# Designing a minibinder for a Microbacteriaceae alpha/beta fold hydrolase

The target is an alpha/beta fold hydrolase from Microbacteriaceae, possibly a single domain of it.

Target sequence: MQQESGGAWGHGRRLPSGACRLAAAALLPDRVAAVATVASPAPVDTPVWWDGMADDGGLRAATAGREARLTWAATADFDPSQFVDTDWAALDGDWAALGRDATAAGGAGLQGGADDDVAFVTDWGFPLSAVTVPTVVVHGTRDRVVPVAHGRALAEAVPHATYEERPHDGHIAVLSTVPSLMDRLAATLRG

Starting binder: MVIIEIPFGGGKTVFISIDYDDDDGDDSDIFDMFKEIAKDFKDNNPDYRIVIRFGSSDYIPFNP

Structure prediction before any mutation:
Amino acid sequence: MQQESGGAWGHGRRLPSGACRLAAAALLPDRVAAVATVASPAPVDTPVWWDGMADDGGLRAATAGREARLTWAATADFDPSQFVDTDWAALDGDWAALGRDATAAGGAGLQGGADDDVAFVTDWGFPLSAVTVPTVVVHGTRDRVVPVAHGRALAEAVPHATYEERPHDGHIAVLSTVPSLMDRLAATLRG
Amino acid sequence: MVIIEIPFGGGKTVFISIDYDDDDGDDSDIFDMFKEIAKDFKDNNPDYRIVIRFGSSDYIPFNP
């Protein structure tokens, strides 16, 4: 569905939250001091966007729309190969709450995931080259949910992006960077 | 998706966007986990506020 706004673009377009924050940075740089993205997808037109996903069934269904994605979800099973050994270690340790919540969500709620997957496969409608605020991209090389090519593409496309690539992390283990990332950004913006 | 917002002087905000799928709303231990992360941040950065929002997608909020 395409929507018109009182402005030229972006009105009514659902974007992944990382993309929304990059869009805000591009369009309102006086409202955004910095953006960081952790394990975030790149625009769907990025070359090799699909390569390395352990389970792309939901995203592929989402390309046919929200209803197709919901139909897929009704019979989909969790694929544990999405997570590598460091991810499982994180889910057994500091990030165990994510594992418990993901299990509960898989049993209960399907609709938020559908909207998110549709957003991931929808054109973002703004160029990453317009993002001029300080930007940090963090991505794990072993991520089988959002493969590392996505982080590399974001870092390449955003001017002056700082890129941190985690050589042993998958999609969950990379979250160990978040506390120090917050401190780094706060310290940088003070000075 | 989890969005960590750190309001910064001059009406600006730092955003940290973390890819995480929260399909059915938010009465989970994930909320408690991020509150602990926020507490640790606040202990090290007492002059900052921190806001944690749960959500994964949104509309582009305005016209340039």

Every structure and binding outcome here is predicted from a model of the interface, not measured.

## I3Q + N45K

Would you expect I3Q + N45K to destabilise the complex relative to the starting binder, our first reference?

Yes, the complex is likely destabilised. In the reference, binder I3 rests against target R21, and binder N45 hydrogen-bonds to target D183 and R190. The variant has no reliable pose. Glutamine may pack less well and lysine may repel R190, but either substitution could be responsible.

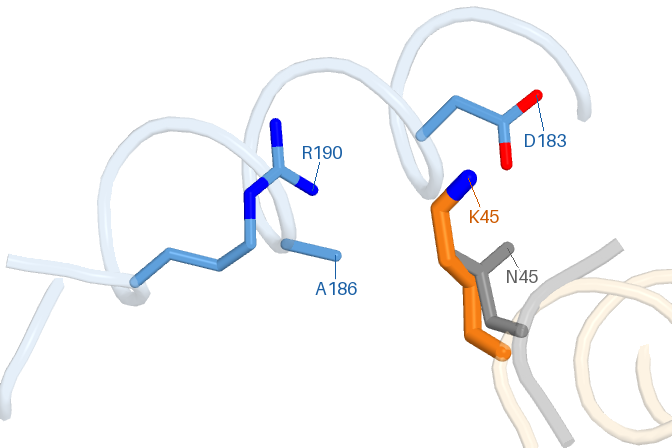
N45K near target D183, A186 and R190, with the old side chain gray, the new one orange and target residues blue. The close-ups each come from a single predicted structure, whose polar contacts are dashed; some don't hold up in repeat predictions, and the text doesn't count them.

## S57G

How would you characterise the impact of S57G on the bound state?

The bound state is predicted to be destabilised. Binder S57 sits in the fourth strand with no lasting target contact, so lost contacts do not explain why the variant's placement becomes uncertain. Glycine's flexibility might loosen the strand.

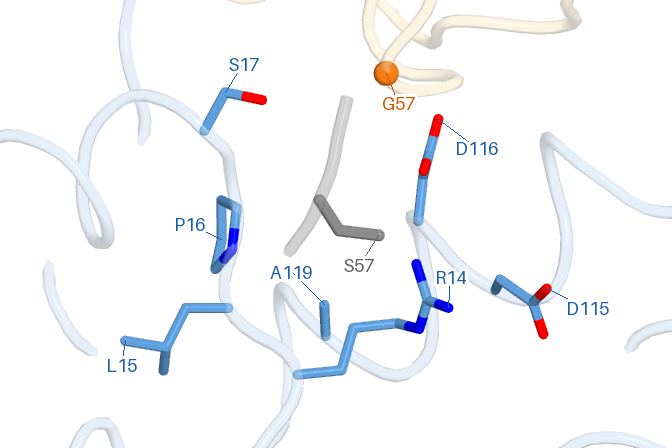
S57G overlaid on the reference pose, near target R14, L15, P16 and S17.

## K12N + S17N

Compare K12N + S17N with the reference: which binds the target more tightly?

The reference is predicted to. Both positions lie on the binder's second strand. K12 packs against target D30, R31 and A33, while binder S17 hydrogen-bonds to the backbone of target G18 and pairs with target A36 and V38 through its own backbone. The variant finds no settled pose. Asparagine suits strands poorly and might disturb this pairing from either position.

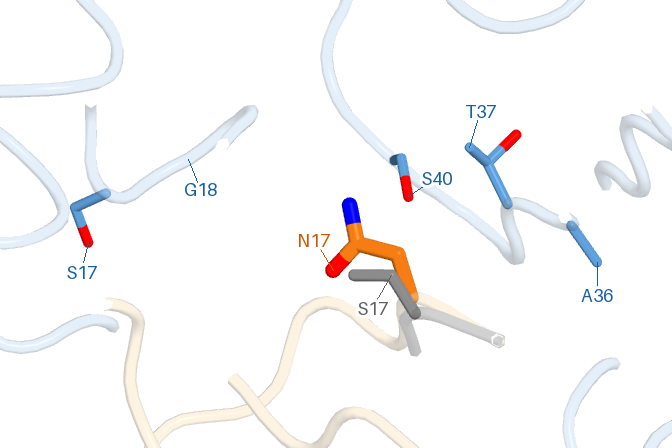
S17N near target S17, G18, A36, T37 and S40.

## V14Y

Does V14Y strengthen binding to the target?

No, predicted binding gets weaker. Binder V14, also on the second strand, nestles against target A34, L185 and L189. With tyrosine, the binder cannot be placed confidently. A large ring with a polar tip probably fits this nonpolar patch less well than compact valine.

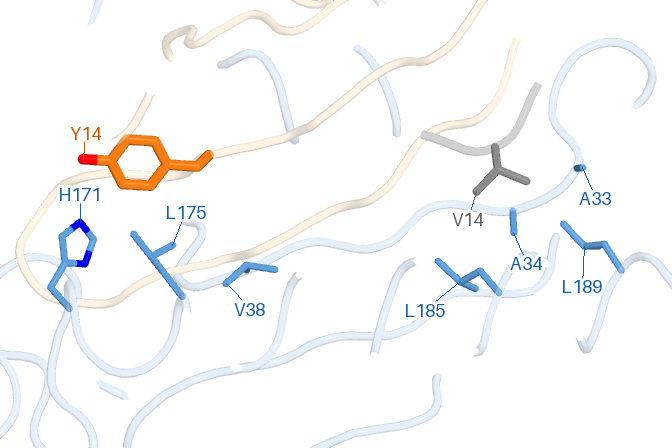
V14Y overlaid on the reference pose, near target A34, L185 and L189.

## F62V

Would you expect F62V to destabilise the complex?

No, stability likely stays about the same. Neither phenylalanine nor valine at this loop position near the binder's C-terminus keeps hold of the target, so the ring appears dispensable. The starting binder remains the reference.

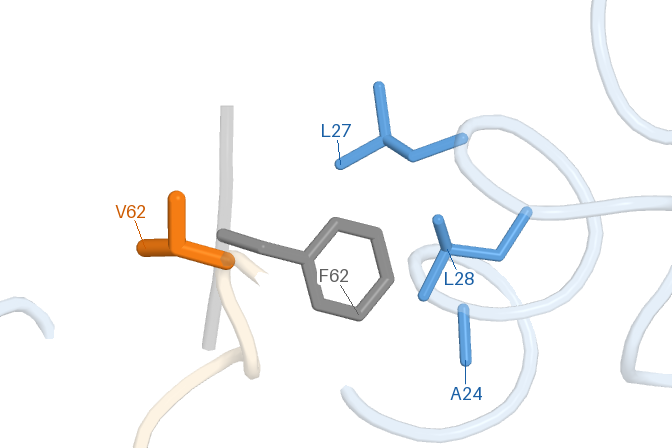
F62V with target A24, L27 and L28.

## F15M + Y59Q

What does F15M + Y59Q do to the bound state?

The modelled bound state is destabilised, and its geometry becomes uncertain. Binder F15 lies against target R21 and V32 while its backbone pairs with target A34 and A36. Binder Y59 only grazes target R13, R14 and C20. Losing the flat F15 ring is the more plausible cause, though this pair cannot establish that.

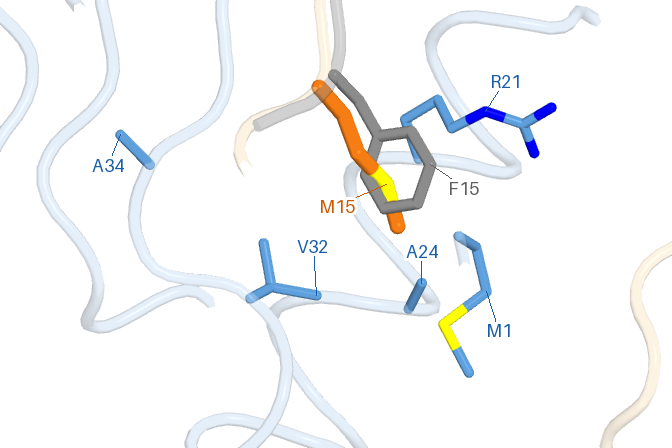
F15M near target R21, A24, V32 and A34.

## I4M

Which binds more tightly, the I4M variant or the reference?

The reference, according to the prediction. Binder I4, on the first strand, touches target M182, and the variant yields no dependable pose. Methionine is also hydrophobic, which suggests that isoleucine's branched shape or preference for strands matters here.

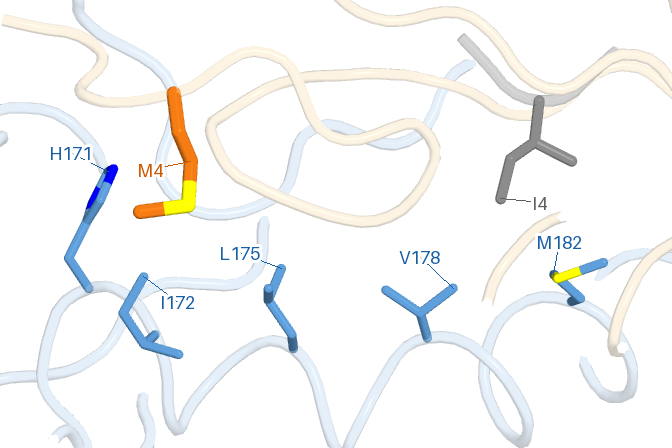
I4M overlaid on the reference pose, near target L175, V178 and M182.

## I18S + D58N

Does I18S + D58N strengthen binding?

No, binding is expected to weaken. Binder I18 packs against target V38 and V178 at the end of the second strand, whereas binder D58 merely brushes target R14. No clear binding arrangement emerges for the variant. Small, polar serine probably covers the two valines poorly, although D58N may contribute.

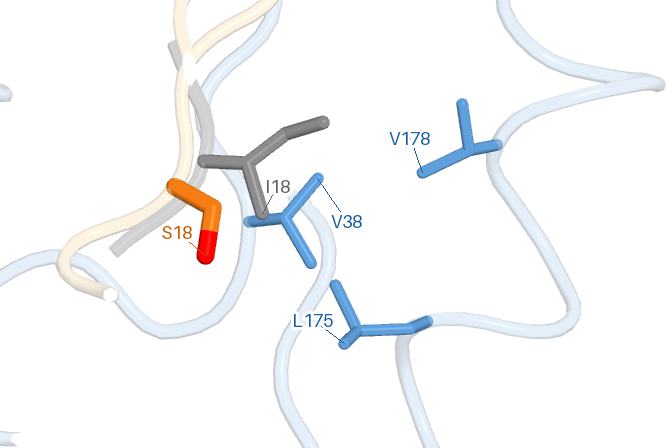
I18S near target V38, L175 and V178.

## M1L + S57L

Would you expect M1L + S57L to destabilise the complex?

Yes, it is likely destabilised. Binder M1 leans on target S17, binder S57 has no regular partner, and the variant's pose is unresolved. These sparse contacts explain little. Both variants that replace S57 fare worse, but here its effect cannot be separated from that of M1L.

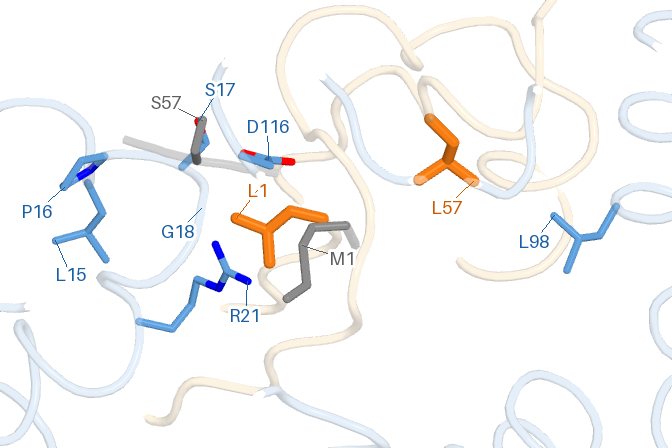
M1L + S57L with target L15, P16, S17, G18 and R21.

## F15Q

How would you characterise the impact of F15Q on the bound state?

The bound state is predicted to be less stable, with no trustworthy pose. This time the substitution at binder F15 is isolated. Glutamine, like methionine earlier, lacks the broad aromatic face that lies against target R21 and V32. That packing may help hold the paired strands together.

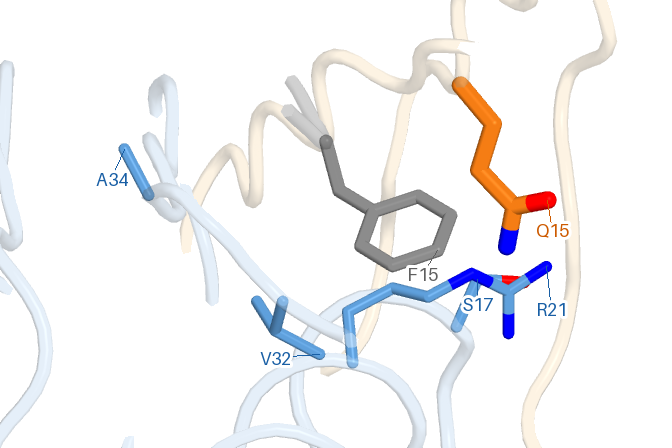
F15Q overlaid on the reference pose, near target R21, V32 and A34.

## I16F + D21L

Compare I16F + D21L with the reference: which binds more tightly?

The reference has the tighter predicted binding. Binder I16 fits among target A36, L181, M182 and L185, and binder D21 sits in a loop near the similarly charged target D116. The variant does not dock convincingly. Phenylalanine may crowd the hydrophobic site, outweighing any relief from repulsion, but leucine could also be unsuitable in the loop.

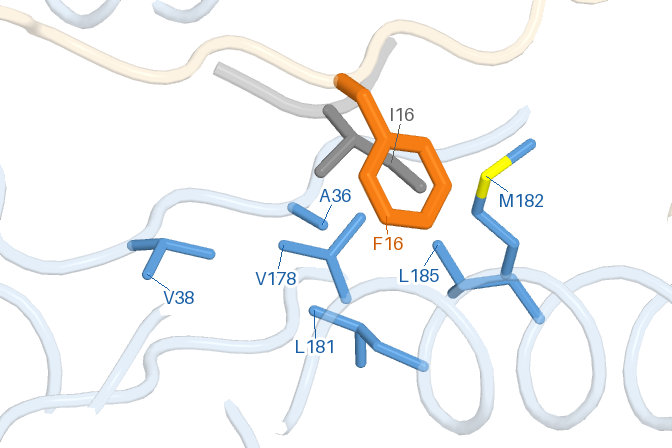
I16F among target A36, L181, M182 and L185.

## F62Q

Does F62Q strengthen binding?

Yes, it strengthens predicted binding, and this variant becomes the reference. Binder position 62 has no persistent target contact before or after. Elsewhere, binder D19 gains packing against target P16 and hydrogen bonds to target S17. Binder R53 is no longer close to the likewise positive target R21, and binder I50 loses contact with target M182.

The benefit seems indirect. Since valine made little difference, removing the ring is not enough, and a polar side chain may suit this loop better.

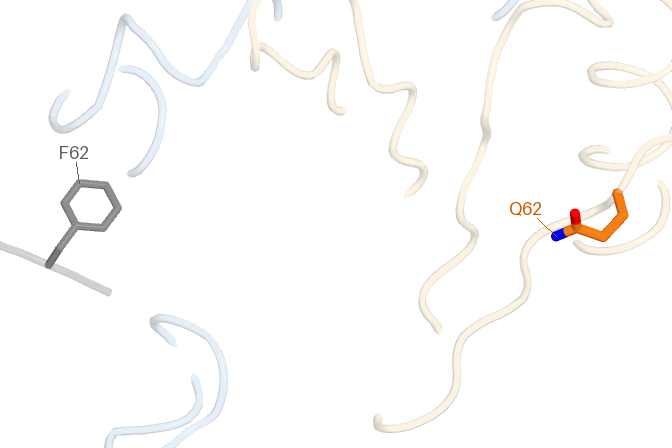
F62Q with the earlier binder overlaid on the variant's pose and no target residue near enough to draw.

## I18D + D22F

Would you expect I18D + D22F to destabilise the complex?

Yes, destabilisation is likely. Binder I18 covers target V38 and V178, while binder D22 makes only glancing contact with target D116. The variant cannot be positioned reliably. Burying a charge against two valines is probably costly, consistent with the serine variant, though neither tests position 18 alone.

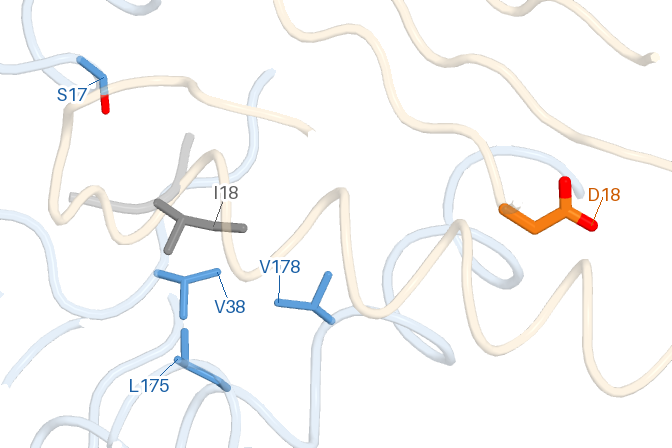
I18D overlaid on the reference pose, near target V38, L175 and V178.

## F41Y

What is the impact of F41Y on the bound state?

The modelled bound state is strongly destabilised. Binder F41 reaches from the helix to target M182 and A186, and adding just a hydroxyl leaves the binder without a well-defined pose. The site may offer that group too little room or no hydrogen-bonding partner.

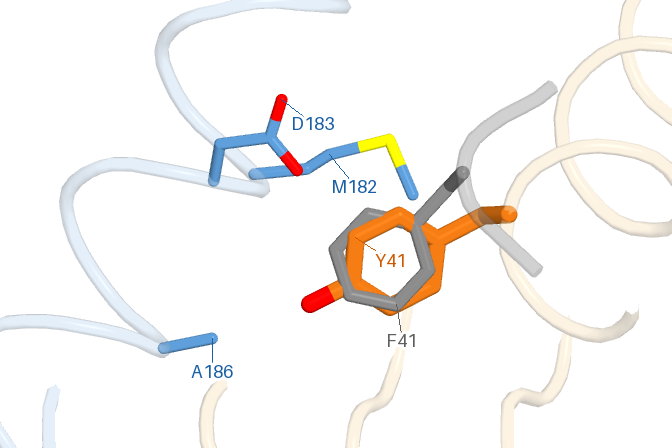
F41Y near target M182, D183 and A186.

## D29E

Which binds more tightly, the D29E variant or the reference?

The D29E variant is predicted to, and it becomes the reference, retaining F62Q. Both acids at this binder helix position pack against target A97 and D101, staying close to the latter's negative charge. Binder N45 also loses its hydrogen bond to target D183, so the contacts do not explain the gain. Glutamate's greater preference for helices may help.

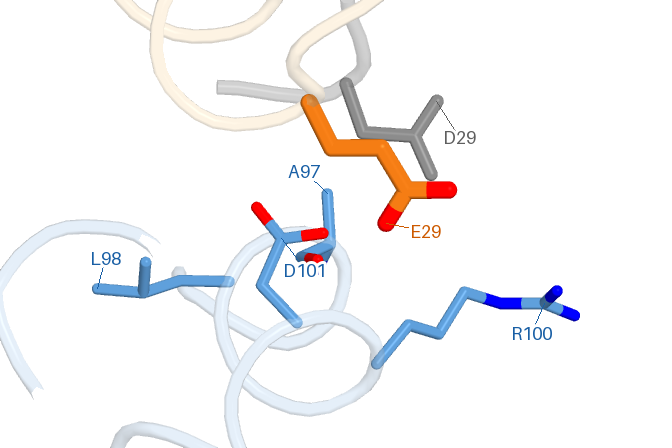
D29E near target A97, L98, R100 and D101.

## D19F + Y20V

Does D19F + Y20V strengthen binding?

Yes, predicted binding is far stronger, and both substitutions are kept. In the loop after the second strand, binder D19 contacted target P16, S17, G18, S40 and P41, partly through hydrogen bonds. F19 instead packs against target P41, G112, F120 and V146, and its backbone hydrogen-bonds to target V38 and H171. Binder Y20 rested on target L98 and G109, whereas V20 only skims target L98, L110 and Q111.

Elsewhere, binder E5 gains a salt bridge with target R21, binder Y48 meets target L189, and binder M1 trades target P16 for a backbone hydrogen bond to target D116. Binder S17 loses its contacts with target S17.

The new ring plausibly fills a nonpolar pocket, and the smaller valine may let the loop rearrange, but neither substitution is tested alone.

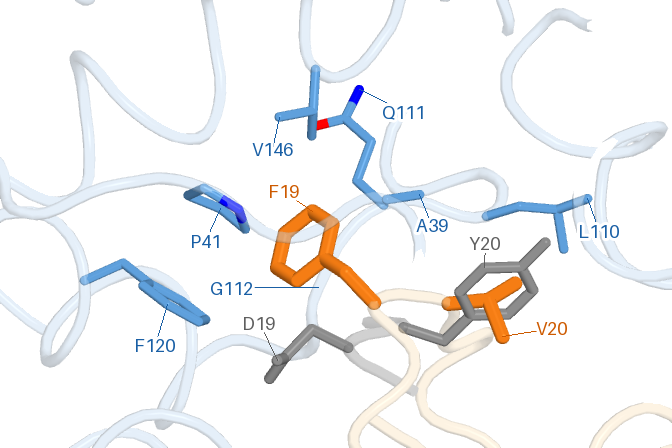
D19F + Y20V near target P41, L110, Q111, G112, F120 and V146.

## The final design

The best design carries D19F + Y20V + D29E + F62Q. It has a confidently modelled interface and far better predicted binding than the starting binder.

Final binder: MVIIEIPFGGGKTVFISIFVDDDDGDDSEIFDMFKEIAKDFKDNNPDYRIVIRFGSSDYIPQNP

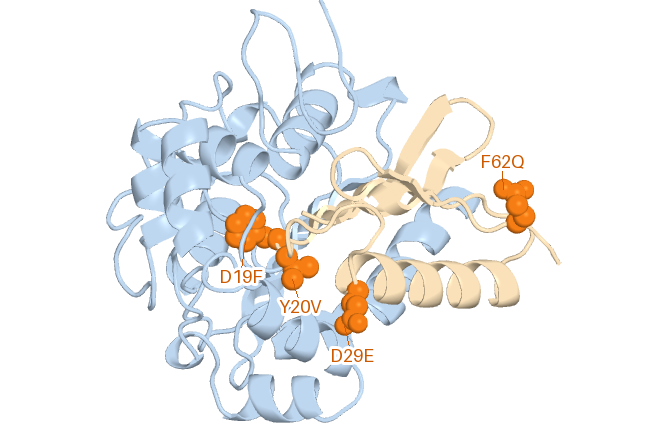
The final complex, with the target pale blue, the binder pale orange and side chains that differ from the start as orange spheres.

## What this target wants from a binder

The predictions favor a binder strand, T13 through S17 and extending to F19, that pairs backbone to backbone with the target between R31 and V38. Along it, they favor branched hydrophobic residues at binder positions 14, 16 and 18, facing target V178, L181, M182, L185 and L189, and an aromatic ring at 15 against target R21 and V32. The evidence for 16 and 18 comes only from paired substitutions.

Around this strand, the models prefer binder I4 and F41 against target M182, while binder M33, F34 and I37 cover target W95 but remain untested. They also favor binder F19 with V20, placing the ring by target P41, F120 and V146, along with glutamate at binder position 29 and glutamine at 62.

The predictions argue against tyrosine at binder positions 14 or 41, glutamine at 15, methionine at 4, glycine at 57 and, less certainly, polar residues at 18.